# Designing a minibinder against the histidine kinase CheA

The target is the signal transduction histidine kinase CheA from Bacillota.

Target sequence: MDMSQYLGIFLDEAREHLQNLNDQLMTLEERSDDSELLNSIFRSAHTLKGSSGQMGFNNMMELTHTMENVFDALRNKKITASRDMVDVSF

Starting binder: MADDLEEFFERLREIVRERYEEDGLPEGEFLADLDFIDSLEDELYDIFEEAADQLEYLLRRFGVPDYSVDKVFDLIDEVFAEIERYRRRRRR

Nothing here comes from a measurement; every structure and every effect on binding is predicted.

## The binding face of helix 2

If the binder is given L to F at position 44 and F to K at position 48, it will likely bind much worse than the reference, which for now is the starting design. Binder L44 rests against target F10, L11 and F57, and binder F48 against target N59, M60 and L63. The mutant cannot be placed reliably on the target. Extra bulk or a charge in this greasy patch could each be responsible.

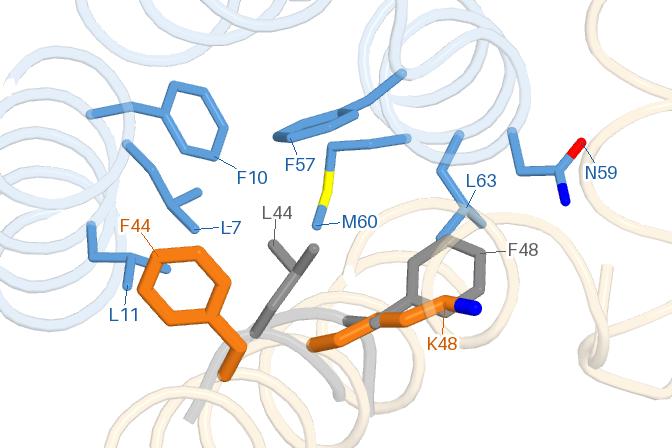
Binder edits L to F at 44 and F to K at 48, overlaid on the reference pose near target F10, L11, F57, M60 and L63, with old side chains gray, new ones orange and target residues blue. Each close-up shows one of several predicted models, with close polar atoms joined by dashes; the text follows the consensus of the predictions, so the two can differ.

The predicted verdict on F to Y at position 48 with L to D at position 55 is greatly reduced binding. Binder L55 lies on target T66 and M67, where aspartate would give up water with no obvious partner in return. Tyrosine also adds a polar group, and the mutant's position on the target is uncertain.

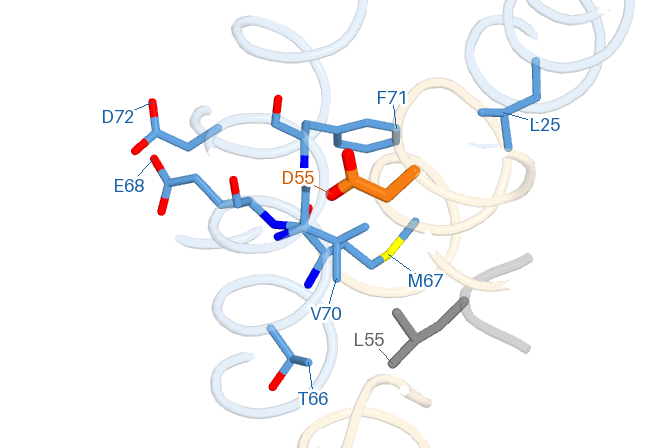
L to D at binder position 55, overlaid on the reference pose near target T66, M67 and V70.

With E to R at position 43 and L to Q at position 55, the binder is expected to fall far short of the reference. Binder E43 forms a salt bridge with target R15, so arginine would probably turn attraction into repulsion, despite removing a like charge near target D12. Glutamine makes position 55 polar. No dependable complex emerges to separate these effects.

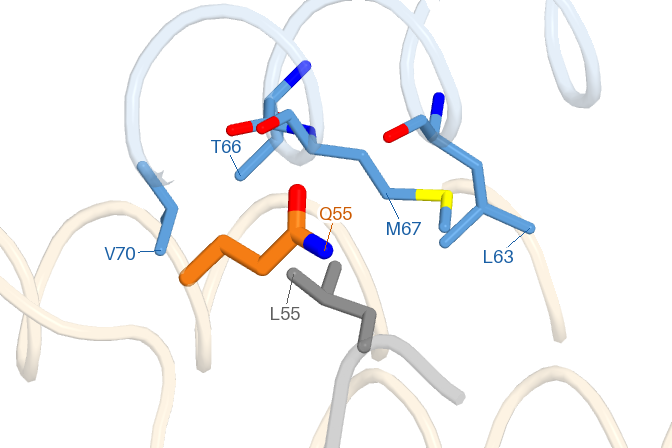
L to Q at binder position 55, overlaid on the reference pose near target L63, T66 and M67.

## The far end of helix 2

For predicted binding, F to L at position 62 is very harmful. Binder F62 leans on target L28 and E29, whereas the mutant finds no convincing placement. Leucine is also hydrophobic, so the ring's reach or flat shape seems to matter.

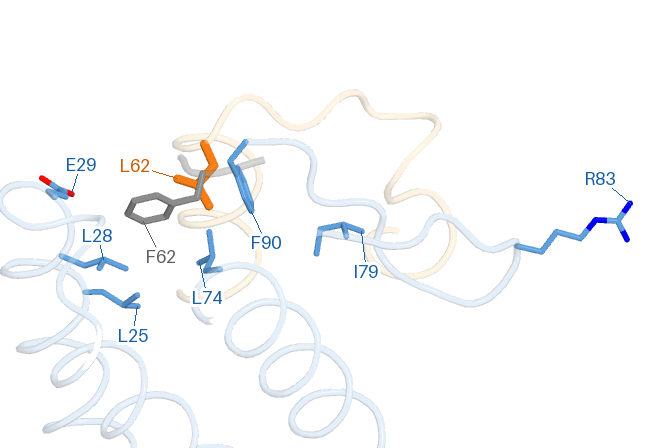
F to L at binder position 62, with target L25, L28, E29 and L74.

The mutant with R to Y at position 61 and F to H at position 62 shows much weaker predicted binding. Tyrosine cannot keep the salt bridge from binder R61 to target E29, and histidine offers target L28 a smaller, more polar ring. Either may explain why the binding mode becomes unclear.

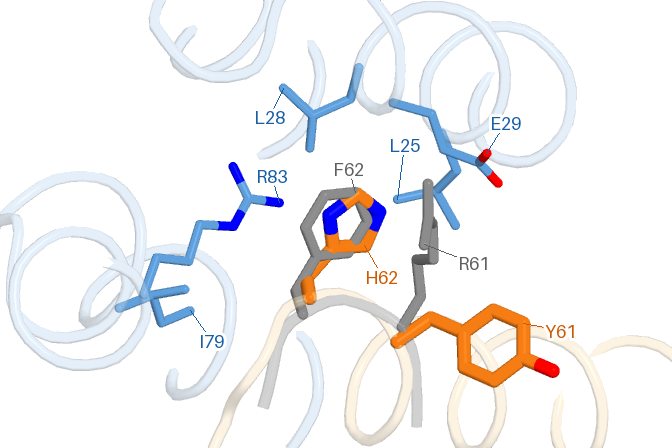
R to Y at binder position 61 and F to H at 62, overlaid on the reference pose near target L25, L28 and E29.

## Helix 2 and its flanking helices

For D to R at position 4 with E to A at position 50, the prediction is weaker binding than the reference. Binder D4 only brushes target G56, N58 and N59, and arginine makes no lasting contact. Alanine keeps little of binder E50's contact with target L18, a reminder that a charged residue's carbon chain can cover a hydrophobic surface. Elsewhere, binder P65 replaces V64 against target V70, and binder F62 leaves target E29.

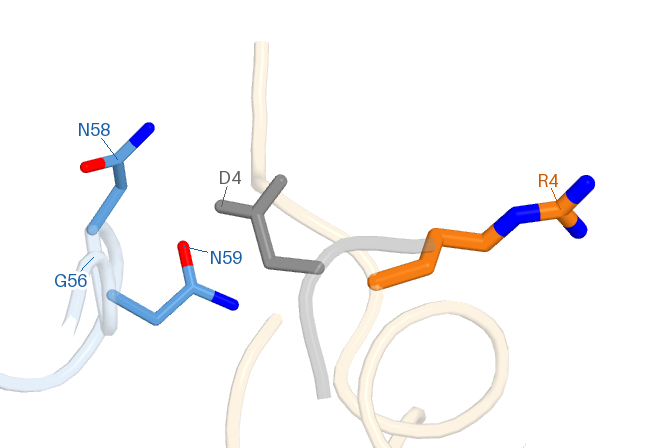
D to R at binder position 4, with target G56, N58 and N59.

Given L to Q at position 12 and L to R at position 55, the binder will likely bind far worse. Binder L12 covers target M3, so both edits put polar groups where leucine meets methionine. That plausibly costs the mutant its well-defined placement.

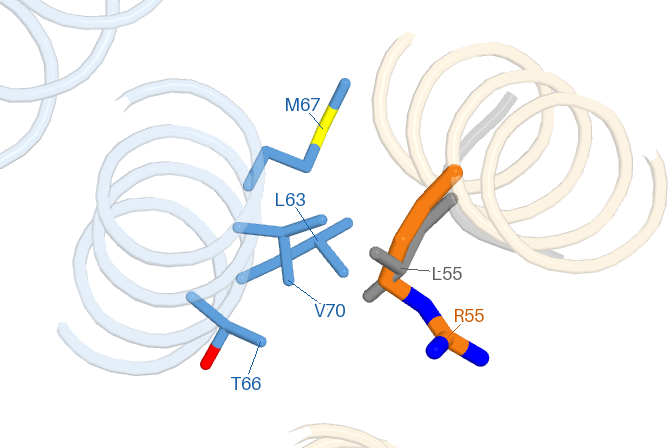
L to R at binder position 55, with target L63, T66, M67 and V70.

The computed verdict on L to F at position 55 with E to K at position 82 is reduced binding, again with an uncertain complex. Phenylalanine keeps binder position 55 hydrophobic but may fit poorly against target T66 and M67. Lysine, meanwhile, replaces the binder glutamate that hydrogen-bonds to target N59. The drop is milder than in the mutants with a polar residue at 55, though their second edits differ.

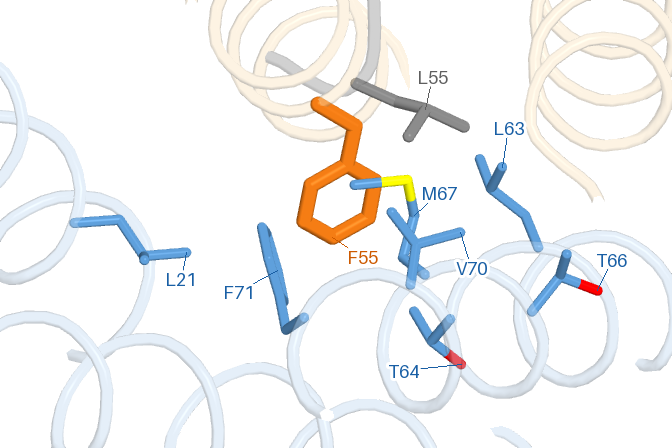
L to F at binder position 55, with target L63, T66, M67 and V70.

Assessed alone, F to Y at position 48 is predicted to underperform the reference badly. One added hydroxyl leaves the binder without a reliable placement, suggesting that the site by target M60 and L63 has no room or no partner for it. This edit could by itself account for the earlier result with aspartate at 55.

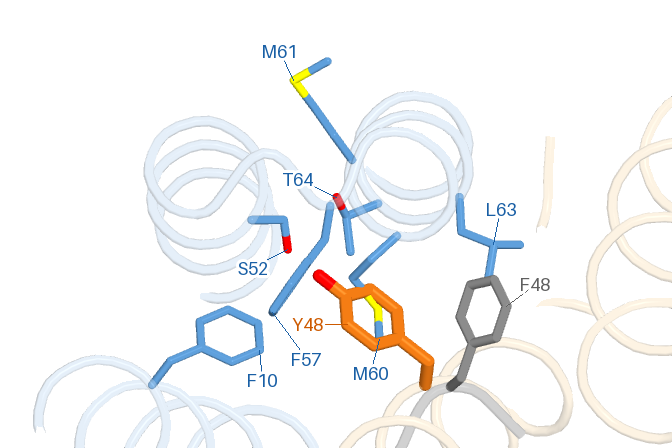
F to Y at binder position 48, overlaid on the reference pose near target F57, M60 and L63.

For modelled binding, L to K at position 44 with L to I at position 75 is highly damaging. Lysine would bring a charge to target F10, L11 and F57, while isoleucine reshapes the side chain that meets target E62 and L63. The charge is the likelier cause, but there is no trustworthy complex to inspect.

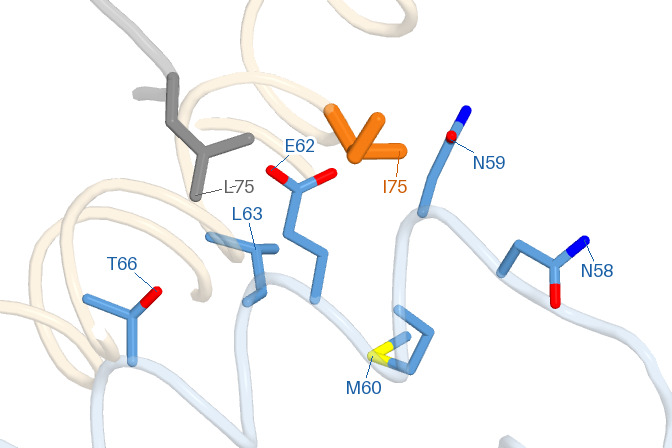
L to I at binder position 75, overlaid on the reference pose near target E62, L63 and T66.

The mutant with G in place of L at position 44 shows sharply reduced predicted binding, and its placement is unresolved. Glycine removes the whole side chain from the patch of target F10, L11 and F57, and it also tends to destabilize helices. Lost contact and a floppier helix may both contribute.

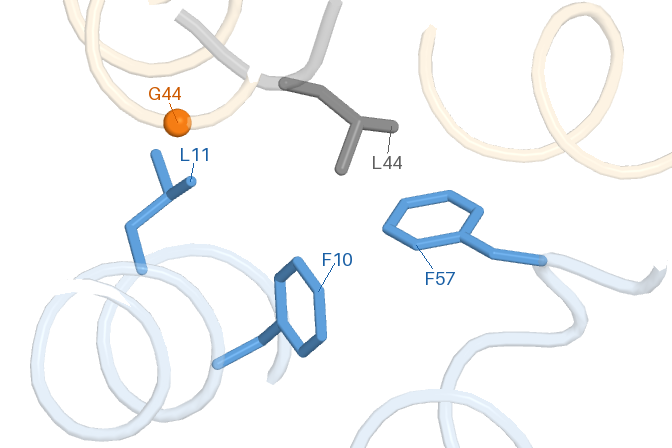
L to G at binder position 44, with target F10, L11 and F57.

For Y to R at position 57 with E to T at position 82, the computed call is weakened binding. Binder Y57 covers target L25 and hydrogen-bonds to target E29. Arginine could in principle pair with that glutamate, but it lacks the ring, and threonine may not reach target N59. The mutant's placement is too uncertain to check either idea.

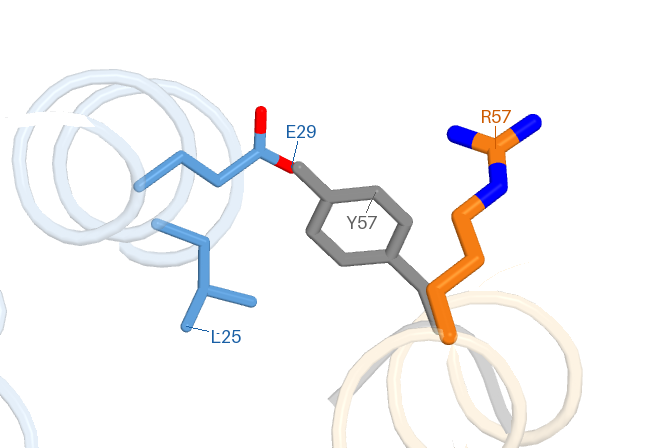
Y to R at binder position 57, with target L25 and E29.

## Both ends of helix 2

If the binder is given L to E at position 40, it will likely bind much better. Glutamate touches target L7 and L11 just as leucine does, presumably with its carbon chain, while its charge may stay in water. Farther off, binder F62 exchanges target E29 for A81, binder Y67 gains target T66, and binder L58 loses target V70. These contacts do not explain so large a gain. This mutant becomes the reference.

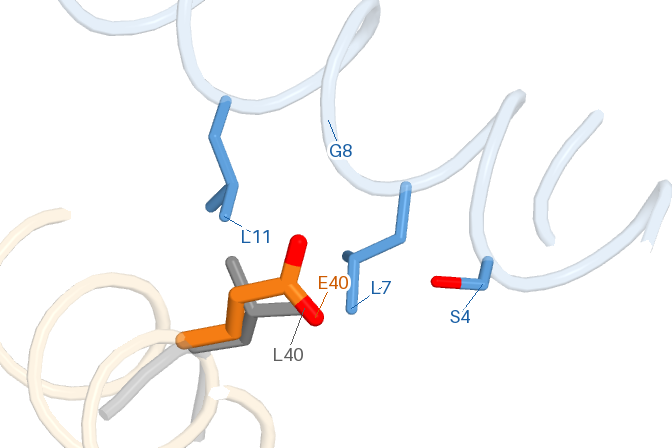
L to E at binder position 40, with target S4, L7, G8 and L11.

The predicted verdict on F to V at position 62 with I to L at position 76 is poorer binding. In the new reference, binder F62 spans target L28, L74 and A81, but valine reaches only L74. Either residue at binder position 76 merely grazes target L63. Binder L58 also trades target L25 and M67 for V70, and a new hydrogen bond from binder E40 to target S4 apparently does not compensate. The edits are not separated, but the result fits a need for the ring at 62.

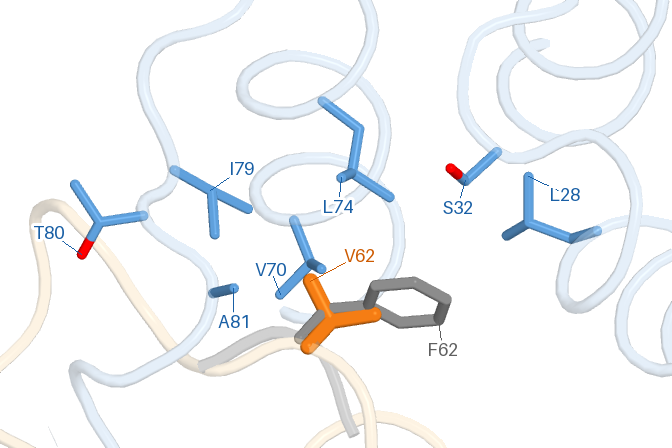
F to V at binder position 62, with target L28, L74 and A81.

With R to K at position 19 and L to K at position 58, the binder is expected to trail the reference by a wide margin. Binder R19 has no persistent contact with the target, whereas binder L58 nestles among target L25, M67 and F71. A charge in that pocket is the more plausible reason that no clear binding mode remains.

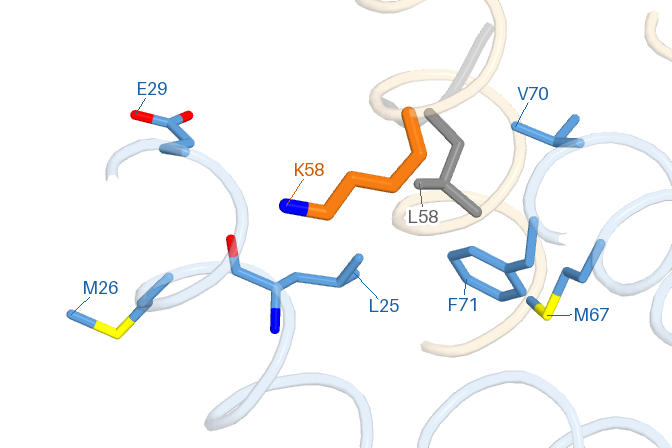
L to K at binder position 58, overlaid on the reference pose near target L25, M67 and F71.

For predicted binding, L to N at position 58 with G to M at position 63 is harmful. Asparagine still meets target L25 and F71 but loses M67, and its amide probably suits the pocket poorly. Methionine gives up the binder loop's faint contacts around target V70. Binder D4 gains a hydrogen bond to the backbone of target N58, but binder F48, A51 and Q54 each lose a hydrophobic neighbor.

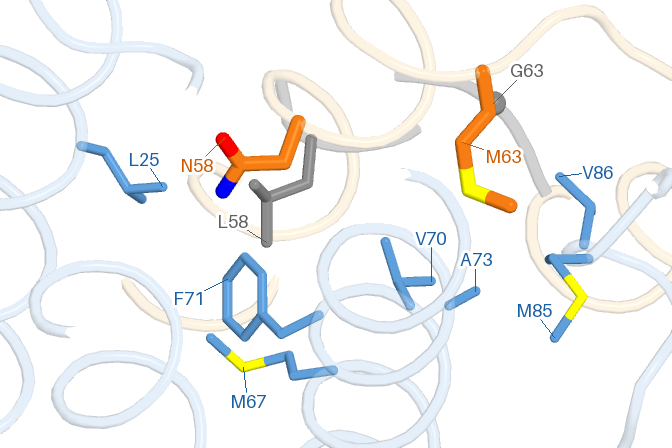
L to N at binder position 58 and G to M at 63, with target L25, M67, V70 and F71.

## The middle of helix 2 and the start of helix 1

The mutant with I to L at position 47 and F to L at position 48 shows improved predicted binding. Binder position 47 keeps target L11 and L18 and exchanges A14 for R15. Position 48 shifts from target F57 and M60 to N59, M60 and L63, so this site accepts a nonpolar residue without a ring. Leucine's shape and liking for helices may help at either position. Both edits join E40 in the reference.

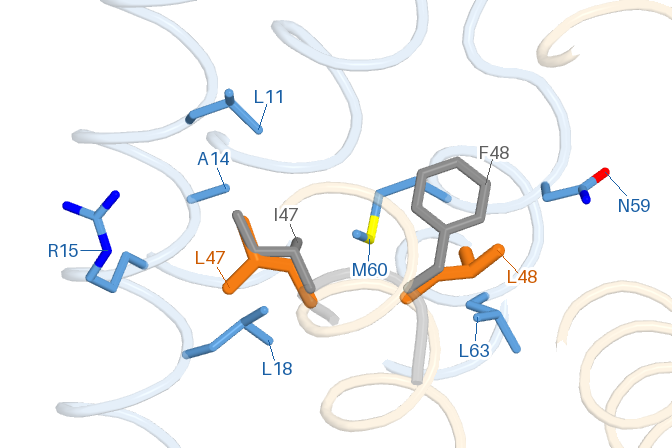
I to L at binder position 47 and F to L at 48, with target L11, R15, L18, M60 and L63.

For L to I at position 5 with Q to I at position 54, the prediction is stronger binding than the reference. Binder position 5 stays on target F57. Position 54 gives up a hydrogen bond to the backbone of target L18, keeps L25, and adds N22 and M67. Binder Y57 also gains target L25, and binder L12 target S4. Fuller hydrophobic coverage at 54 is a reasonable explanation, although neither edit is tested alone. Both are kept.

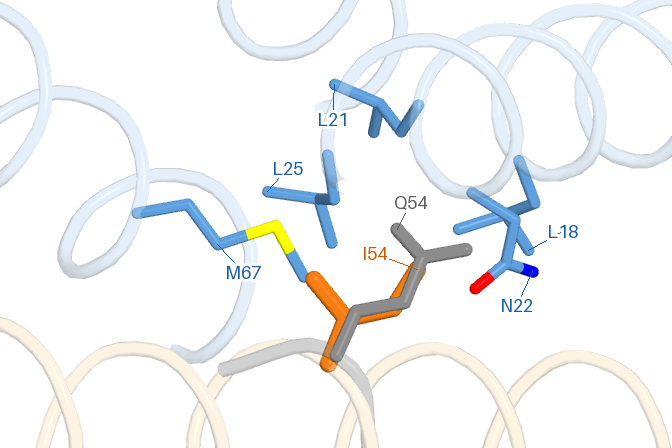
Q to I at binder position 54, with target L18, N22, L25 and M67.

## What CheA wants from a binder

That last mutant is the best design overall, with a confidently modelled interface and far better predicted binding than the start. It carries I5, E40, L47, L48 and I54.

Final binder: MADDIEEFFERLREIVRERYEEDGLPEGEFLADLDFIDSEEDELYDLLEEAADILEYLLRRFGVPDYSVDKVFDLIDEVFAEIERYRRRRRR

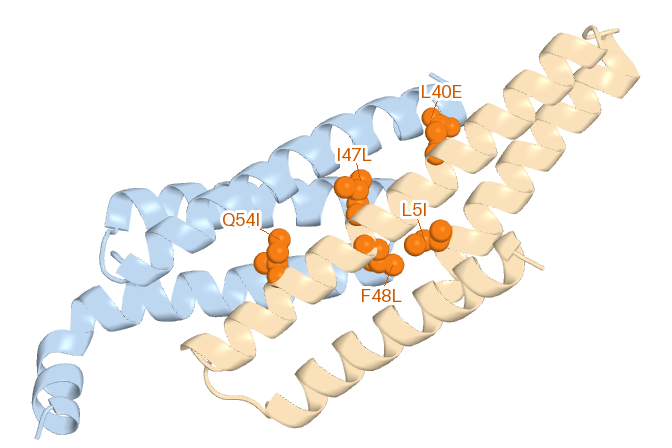
The final complex, with the target pale blue, the binder pale orange and the side chains that differ from the start as orange spheres.

The predictions favor a hydrophobic stripe along binder helix 2. Leucines at 44, 47 and 48 cover target F10, L11, L18, F57 and M60. Binder I54, L55 and L58 continue across target L25, L63, M67 and F71, and a phenylalanine at 62 reaches target L28 and L74. On the flanks, binder I5, F8, F9 and L12 cover target M3, L7 and F57, while binder V72, L75 and V79 meet target L63 and T66, though most of these are never varied.

Polar groups are favored at the margins: glutamate at binder position 40, binder E43 paired with target R15, and binder Y57 hydrogen-bonded to target E29.

The clearest things to avoid, each from a single edit, are glycine at binder position 44, tyrosine at 48 and leucine at 62. Paired edits also argue, less firmly, against charged or polar residues at 44, 48, 55 and 58, and against phenylalanine at 44 or 55.